Mutating a minibinder against a Cellvibrionales peptidyl-prolyl cis-trans isomerase

The target is a peptidyl-prolyl cis-trans isomerase from Cellvibrionales, possibly a single domain of the protein.

Target sequence: MVICQNSAVSFQYTLTDEKGKEIGSSPEDHPLEYIHGLGKIIPGLERALEGKKVGDEVLVTVEPKDAYGEKFDHLINEVPRANFGENEKDLKVGRRFQANTDKGTVTVDIIALTDETVTVDGNHPLAGKTLTFDVKILEVREATKEEIESCSEEEDIKTKH

Starting binder sequence: QKLKSKFNFKLLDQSPKEFKAILKEAERIIGKSKNKAGVRLLRNLLYFLESEVDKNLKNNIDFKDDSFKYLQYQIYEFLFFLQKRFKKQ

Folding the sequences together gives this model.
């Protein structure tokens, strides 16, 4: 069986950045599982796995447009330290905060600090990065109707009409 | 510009220990689902994330490390999905 639309796929992966640094990897005993063709993994990886089968090893390098997107300068902002209130004591480069905006809640990363200001970054942590996936396909099967429906976001029918 | 004038910031749980507690709560929420077959993939993803958190606890990962940031993002996406799935109105 080859990977196609609505395949339930189990795989192991190692993800590295442009410098070869490991960003993430699946645990040996807990492979990642997804349903193919539903946009549940980044587009570049999903395309590379199409037509592959159990036992295949796939090495794919994905540009930002097909991964976590480009990095946008307008998502980087400098704000007063006082805006953090009680959390000012927790300020450290690399920490993440939930920020309330006029359009809702966003997650920001602290990338710089001064005595008066904090530079925050609302980009995805892998935005603008070219990524390399080393993937091993462990299992391919047809997804059940129930599995596909649970991925389609839908409400829990038993709790809401 | 909106960021400069309107932010009220809340520290997100950042330590692997704090993420472990959050994922235990997620397990409880998934366990309440009456649609047991429909949450199978969510349980698989939960176990994957728990294993990654345990690895980070073992290694005392630096907050600036891209691997830790990636894990944080995965956990927050998972939690946002659970909120939509189990708290829709």

Every structure and every effect on binding described here was computed by a predictive model, and none was measured.

Round 1. Binder Phe48 was changed to Tyr and Lys88 to Phe. Phe48, in the second helix, lay against the target's Tyr13, Ser26, Pro27 and Leu32, while Lys88, in the tail, had no lasting contact. The pair was predicted to be helpful, and the variant became the parent sequence. Tyr48 kept those neighbours and added a hydrogen bond to target Tyr13; Phe88 stayed clear of the target. A ring that preserves the packing and adds a polar anchor is the likelier explanation, although neither mutation was tested alone.

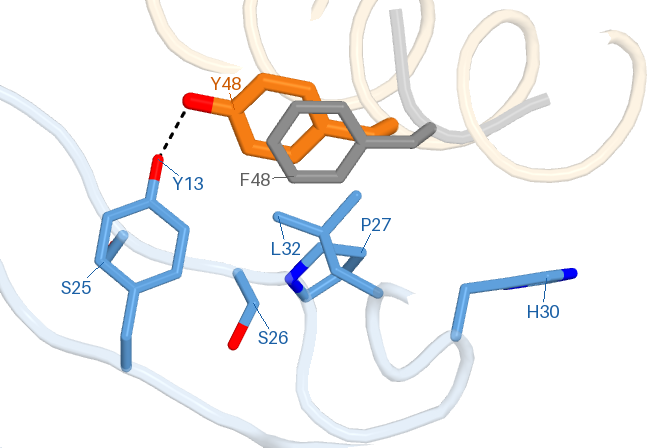
Binder Phe48 to Tyr, with the old side chain in gray, the new one in orange and target residues, including Tyr13, Pro27 and Leu32, in blue. Only one of the repeated predictions is pictured each time, with dashes for its possible hydrogen bonds; a bond that most other predictions lack is treated as absent in the text.

Round 2. Gln14 to Trp altered a binder loop residue that only grazed the target's Arg95 and Arg96. The prediction was that this would be harmful. The indole found no stable partner, and binder Phe63 lost its contact with Arg95. Tryptophan can stack against arginine, but here a slim polar side chain apparently fitted better.

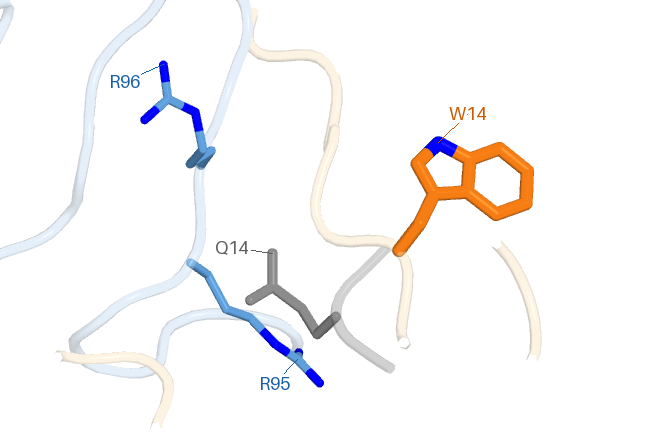
Binder Gln14 to Trp, shown with target Arg95 and Arg96.

Round 3. Tyr70, in the binder's third helix, became Gln. Its ring had nestled among the target's Leu15, Ile23, Tyr68, His124 and Leu126, with a hydrogen bond to Tyr68. This mutation was predicted to be very harmful. The binder could no longer be placed with confidence, so the new contacts are unknown. Glutamine can form hydrogen bonds, but it probably could not replace a broad ring in this largely hydrophobic pocket.

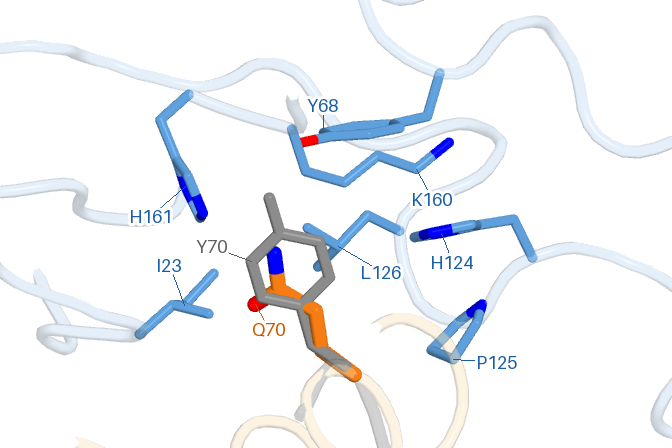
Binder Tyr70 to Gln, with target residues including Ile23, Tyr68, His124 and Leu126.

Round 4. Two binder mutations came together, Leu41 to Met and Lys69 to Arg. Leu41, in the second helix, rested on the target's Glu33 and Ile35; Lys69, in the third, formed a salt bridge with Asp109 and touched Pro125. Their combined effect was predicted to be harmful. Both kept the old contacts, with Met41 also reaching target Tyr34 and Arg69 adding a backbone hydrogen bond with Arg96. However, binder Leu12 and Asn44 lost contacts. The longer side chains may have nudged the interface out of place, though the blame cannot be divided.

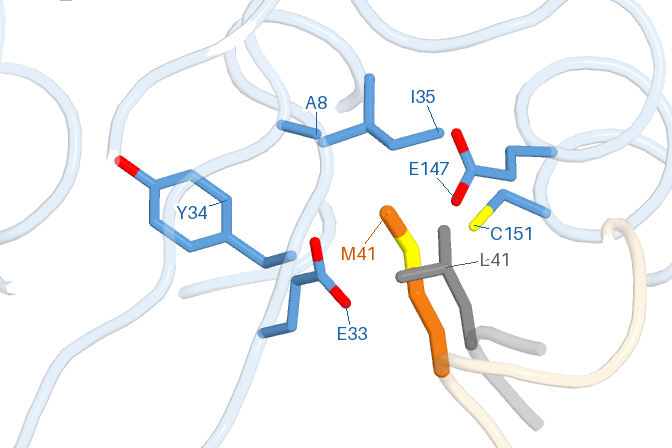
Binder Leu41 to Met, near target Glu33, Tyr34 and Ile35.

Round 5. Phe9 to Arg was combined with Asp65 to Ser. Phe9, on the binder's strand, sat among the target's Val79, Asn83, Phe84, Phe97, Ala99 and Val108, and Asp65, in a loop, paired with target Lys21. The model judged the combination harmful. The binder shifted, Arg9 retained only a backbone hydrogen bond to target Asn87, and Ser65 had no partner. Either putting a charge at a hydrophobic patch or giving up the salt bridge could account for the loss.

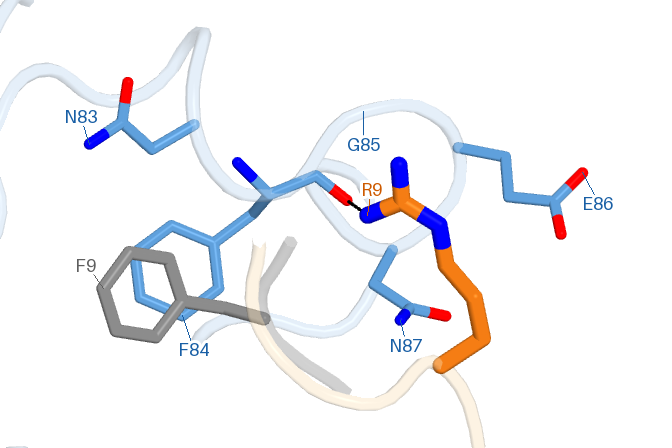
Binder Phe9 to Arg, with the old binder laid onto the new pose beside target Asn83, Phe84 and Asn87.

Round 6. Binder Asn35, a loop residue that just brushed the target's Glu146, was mutated to His. The substitution was predicted to be harmful. His35 made no persistent contact, and so little changed that the interface does not explain the result. Asparagine may simply suit the shape of this loop.

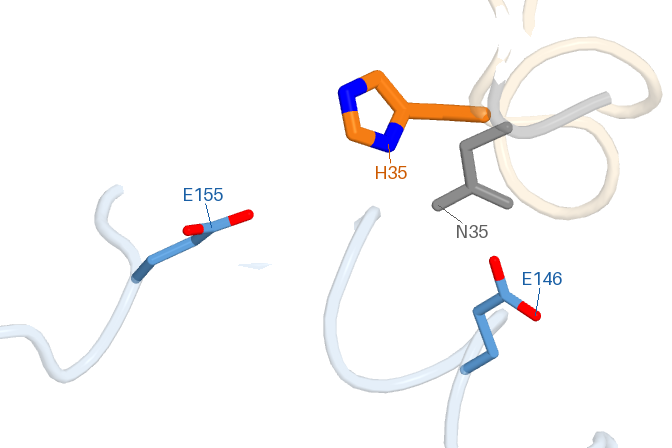
Binder Asn35 to His, with target Glu146 and Glu155.

Round 7. The binder's second helix received Asn44 to Trp and Ser51 to Met. Asn44 had hydrogen bonded to the backbone of target Pro31 and Glu33 and lain against Leu32 and Glu33, while Ser51 touched Pro27. Together the mutations were predicted to be strongly harmful. Trp44 contacted target His30 and Pro31 and made a hydrogen bond to Glu33, and Met51 remained on Pro27. The original backbone bonds were gone, and the added bulk may have kept the helix from seating properly.

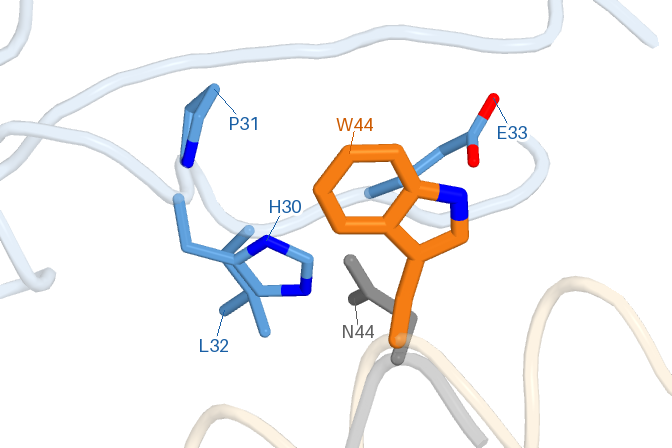
Binder Asn44 to Trp, alongside target His30, Pro31, Leu32 and Glu33.

Round 8. Asn44 to Trp was then made alone, replacing the same amide that bonded to the backbone of target Pro31 and Glu33. It was predicted to be harmful, though less so than the pair. The indole spread across the target's Tyr13, Ser26, Pro27 and His30 to Leu32, finding backbone bonds at His30 and Pro31. But the binder moved, breaking the links from its Gly38 to target Ser150 and its Arg40 to Glu33. Local packing seems to have come at the expense of the overall fit, and the comparison suggests Met51 had added to the damage.

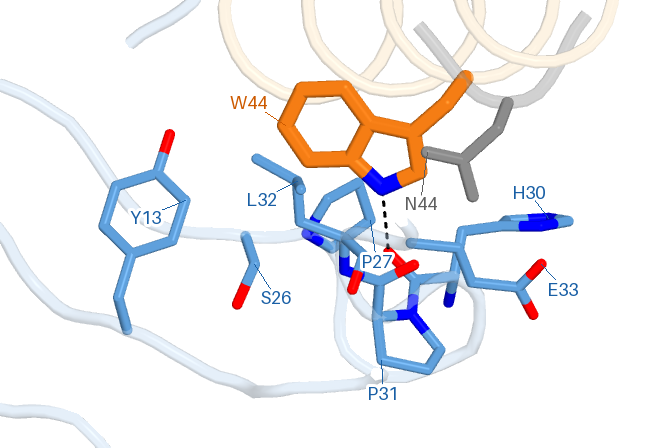
Binder Asn44 to Trp, with target Tyr13, Ser26, Pro27 and His30 through Glu33.

Round 9. Binder Ser5 became Tyr and Leu11 became Val. Ser5, in the opening loop, had a backbone hydrogen bond with target Asn83, and Leu11, on the strand, touched the target's Asp90, Arg95 and Phe97. A harmful effect was predicted. Val11 no longer reached Arg95. Tyr5 engaged target Asn77 and Thr101, while binder Phe7 left Asn100 and Thr101 for Val79. Valine may have been too short, or the rearranged loop may have been the problem.

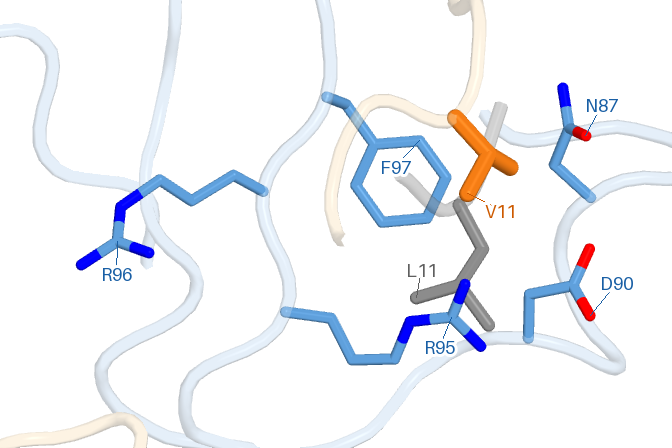
Binder Leu11 to Val, with target residues including Asp90, Arg95 and Phe97.

Round 10. Asp13 to Pro changed a loop residue just past the binder's strand that had no regular contact with the target. It was predicted to be very helpful, and this variant became the parent sequence. Pro13 did not engage the target either, but neighbouring Gln14 gained a hydrogen bond to the backbone of target Gly94 and settled against Arg96. Some packing by the second helix was lost. Proline restricts the backbone, so it plausibly held the loop in a shape that presented Gln14 well; removing the charge may also have mattered.

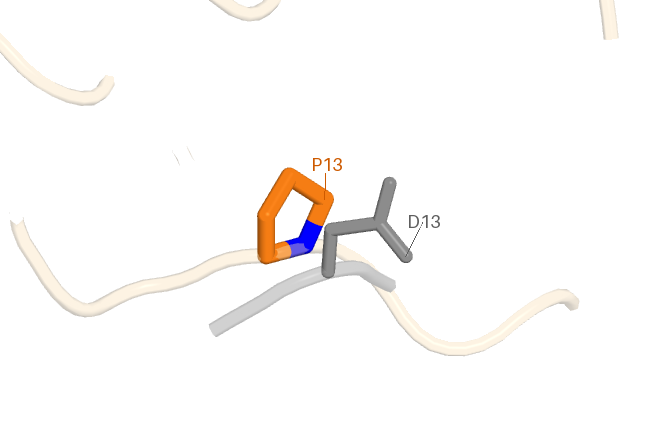
Binder Asp13 to Pro, with no target residue near enough to be drawn.

Round 11. Arg40, in the binder's second helix, was changed to Gln. It had formed salt bridges with the target's Glu33 and Glu147 while lying close to the positive Arg141. The mutation was predicted to be harmless, with no clear gain, and the parent sequence was retained. Gln40 held no contact, although binder Leu41 picked up Glu147. Losing the attractions may have been offset by relieving the repulsion.

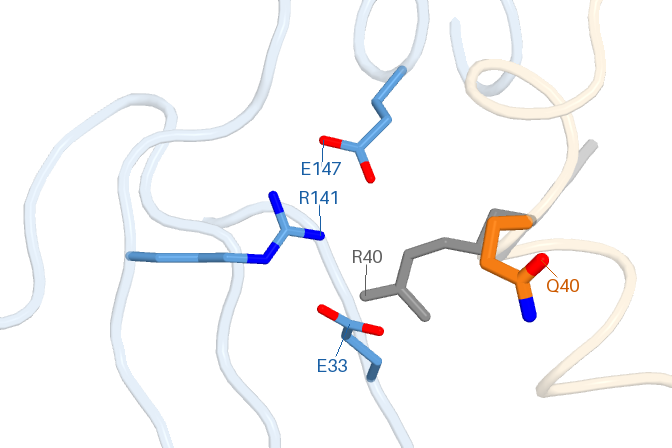
Binder Arg40 to Gln, with target Glu33, Arg141 and Glu147.

Round 12. Binder Asn35 to Gln accompanied Tyr76 to Asp. Asn35 was now free of the target, whereas Tyr76, in the third helix, leaned on the target's Arg96 and Thr107. The pair was predicted to be severely harmful. Gln35 stayed free, and Asp76 formed a salt bridge with Arg96, but binder Tyr73 lost that arginine and Gln14 lost its bond to target Gly94. A charge pair was probably a poor exchange for the ring's flat surface, though Gln35 may have contributed.

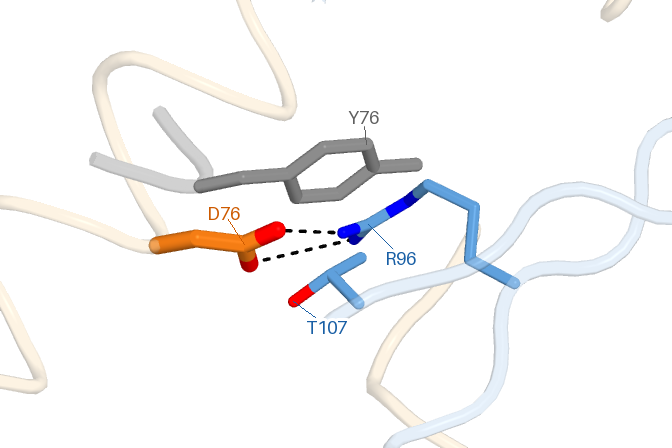
Binder Tyr76 to Asp, beside target Arg96 and Thr107.

Round 13. Binder Leu11 was mutated to Tyr and Tyr70 to Phe. Leu11 touched the target's Asp90, Arg95 and Phe97, and Tyr70 occupied its pocket, hydrogen bonded to target Tyr68. This combination was predicted to be harmful. Phe70 stayed in the pocket but lost that bond and its contacts with target Leu15 and Gly24. Tyr11 lost Arg95, and the backbone pairing of binder Leu12 with target Arg96 broke. Both the missing hydroxyl and a crowded strand are plausible causes.

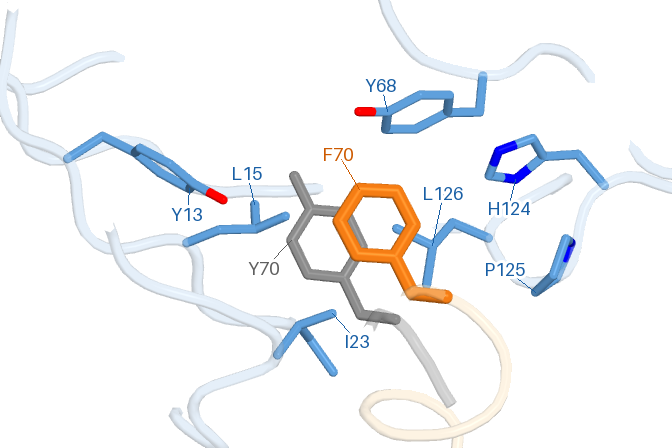
Binder Tyr70 to Phe, among target residues including Leu15, Ile23, Tyr68 and Leu126.

Round 14. Binder Leu41 to Met returned, now with Phe80 to Met. Leu41 lay on the target's Glu33 and Ile35, and Phe80, in the third helix, covered Gln98, Thr105 and Val106. The prediction marked the two as harmful together. Met80 touched only Thr105. Met41 again reached target Tyr34, and binder Asn44 lost its backbone bonds. Since Asn44 suffered in both Met41 variants, methionine may disturb it, but the reduced coverage at position 80 could equally explain the outcome.

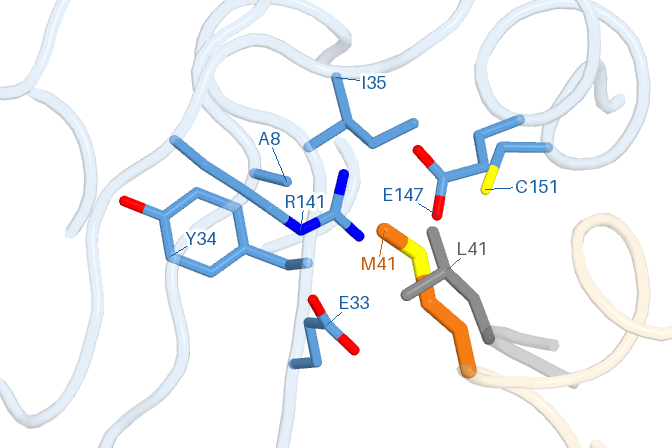
Binder Leu41 to Met, with target residues including Glu33, Tyr34, Ile35 and Glu147.

Round 15. Phe80 to His and Gln83 to Phe were both made in the binder's third helix. Phe80 spanned the target's Gln98, Thr105 and Val106, and Gln83 hydrogen bonded to Gln98. The double mutation was predicted to be harmful. His80 only skimmed Thr105, and Phe83 found no lasting partner. Both holds on Gln98 were therefore lost, which probably explains the result without singling out either mutation.

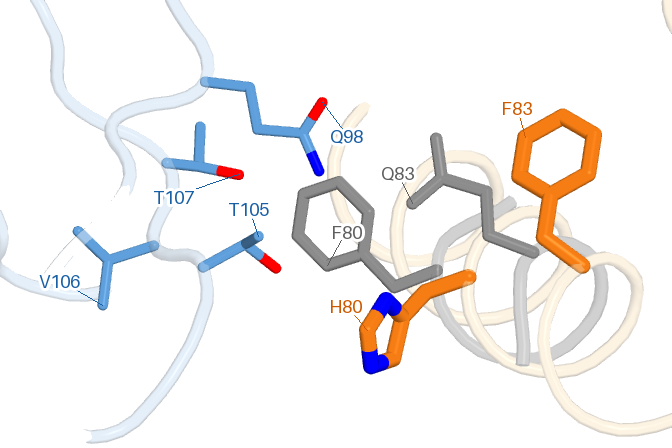
Binder Phe80 to His and Gln83 to Phe, with target Gln98, Thr105, Val106 and Thr107.

Round 16. Binder Tyr76, whose ring lay against the target's Arg96 and Thr107, was changed to Arg. This was predicted to be highly harmful, and no reliable arrangement of the complex emerged. A positive charge beside Arg96 could be repelled, but the variant carrying a negative Asp76 had also fared very badly. Loss of the aromatic ring is the explanation that fits both.

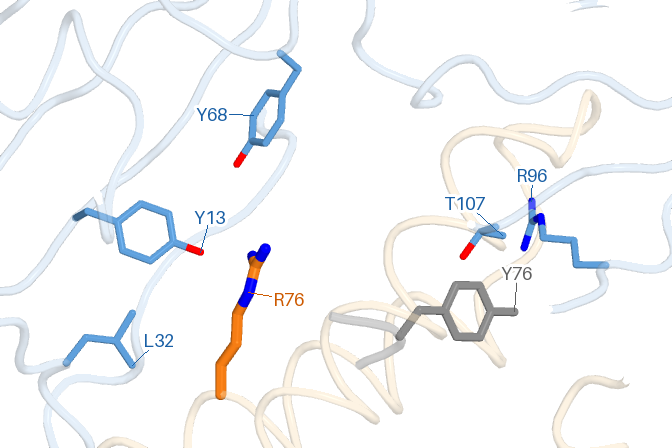
Binder Tyr76 to Arg, with the variant laid onto the earlier design's pose and target residues including Arg96 and Thr107.

Round 17. Two binder loops were altered, by Phe7 to Gly and Asn35 to Leu. Phe7 had rested on target Thr101, and Asn35 had no stable contact. The predicted effect was very harmful. Gly7 just brushed target Asn83, and Leu35 touched nothing consistently. The binder shifted, its N-terminal residues pairing with the backbone of target Asn100 and Asp102 while the second helix lost bonds. Glycine may have loosened the approach to the strand, but every variant at position 35 did poorly, so Leu35 is also suspect.

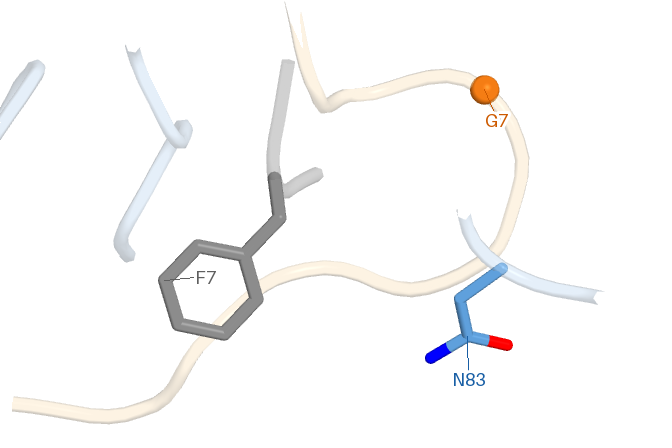
Binder Phe7 to Gly, with the old binder laid onto the new pose near target Asn83.

Round 18. Binder Phe80 to Thr replaced the ring lying over the target's Gln98, Thr105 and Val106. On its own, this mutation was predicted to be harmful. Thr80 made only glancing contact with Gln98, and binder Gln83 lost its hydrogen bond to that residue. Together with the Met and His variants, this suggests that the site needs a broad, nonpolar side chain.

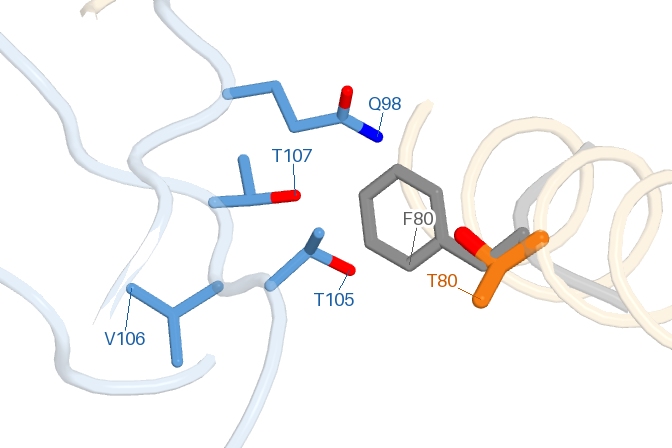
Binder Phe80 to Thr, with target Gln98, Thr105, Val106 and Thr107.

The best design overall came from round 10 and carried Phe48 to Tyr, Lys88 to Phe and Asp13 to Pro. It was predicted to be far better than the starting binder, with a confidently modelled interface.

Final binder sequence: QKLKSKFNFKLLPQSPKEFKAILKEAERIIGKSKNKAGVRLLRNLLYYLESEVDKNLKNNIDFKDDSFKYLQYQIYEFLFFLQKRFKFQ

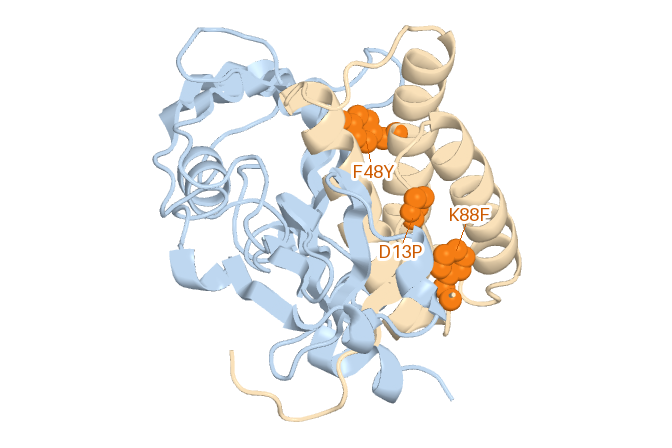
The whole final complex, with the target in pale blue, the binder in pale orange and the side chains that differ from the start as orange spheres.

The predictions favor a binder whose Lys10 and Leu12 pair backbone to backbone with the target's Gln98 and Arg96, with hydrophobic Phe9 and Leu11 against target Phe97. In the following binder loop, they favor Pro13 and a slim, polar Gln14. On the third helix, the preference is for aromatic rings: Tyr70 in the pocket around target Ile23, Tyr68 and Leu126, Tyr76 against Arg96 and Thr107, and Phe80 over Gln98, Thr105 and Val106. On the second helix, they favor a small amide at position 44 to bond to the target's backbone and, less certainly, Leu41 and a Tyr48 that bonds to target Tyr13. The salt bridges of binder Arg40 appeared dispensable.

The changes to avoid, by the same predictions, are charged or small polar replacements for those rings, bulk at binder positions 14 and 44, and substitutions at Asn35, despite its lack of contacts. New local contacts seldom made up for disturbing the modelled fit elsewhere.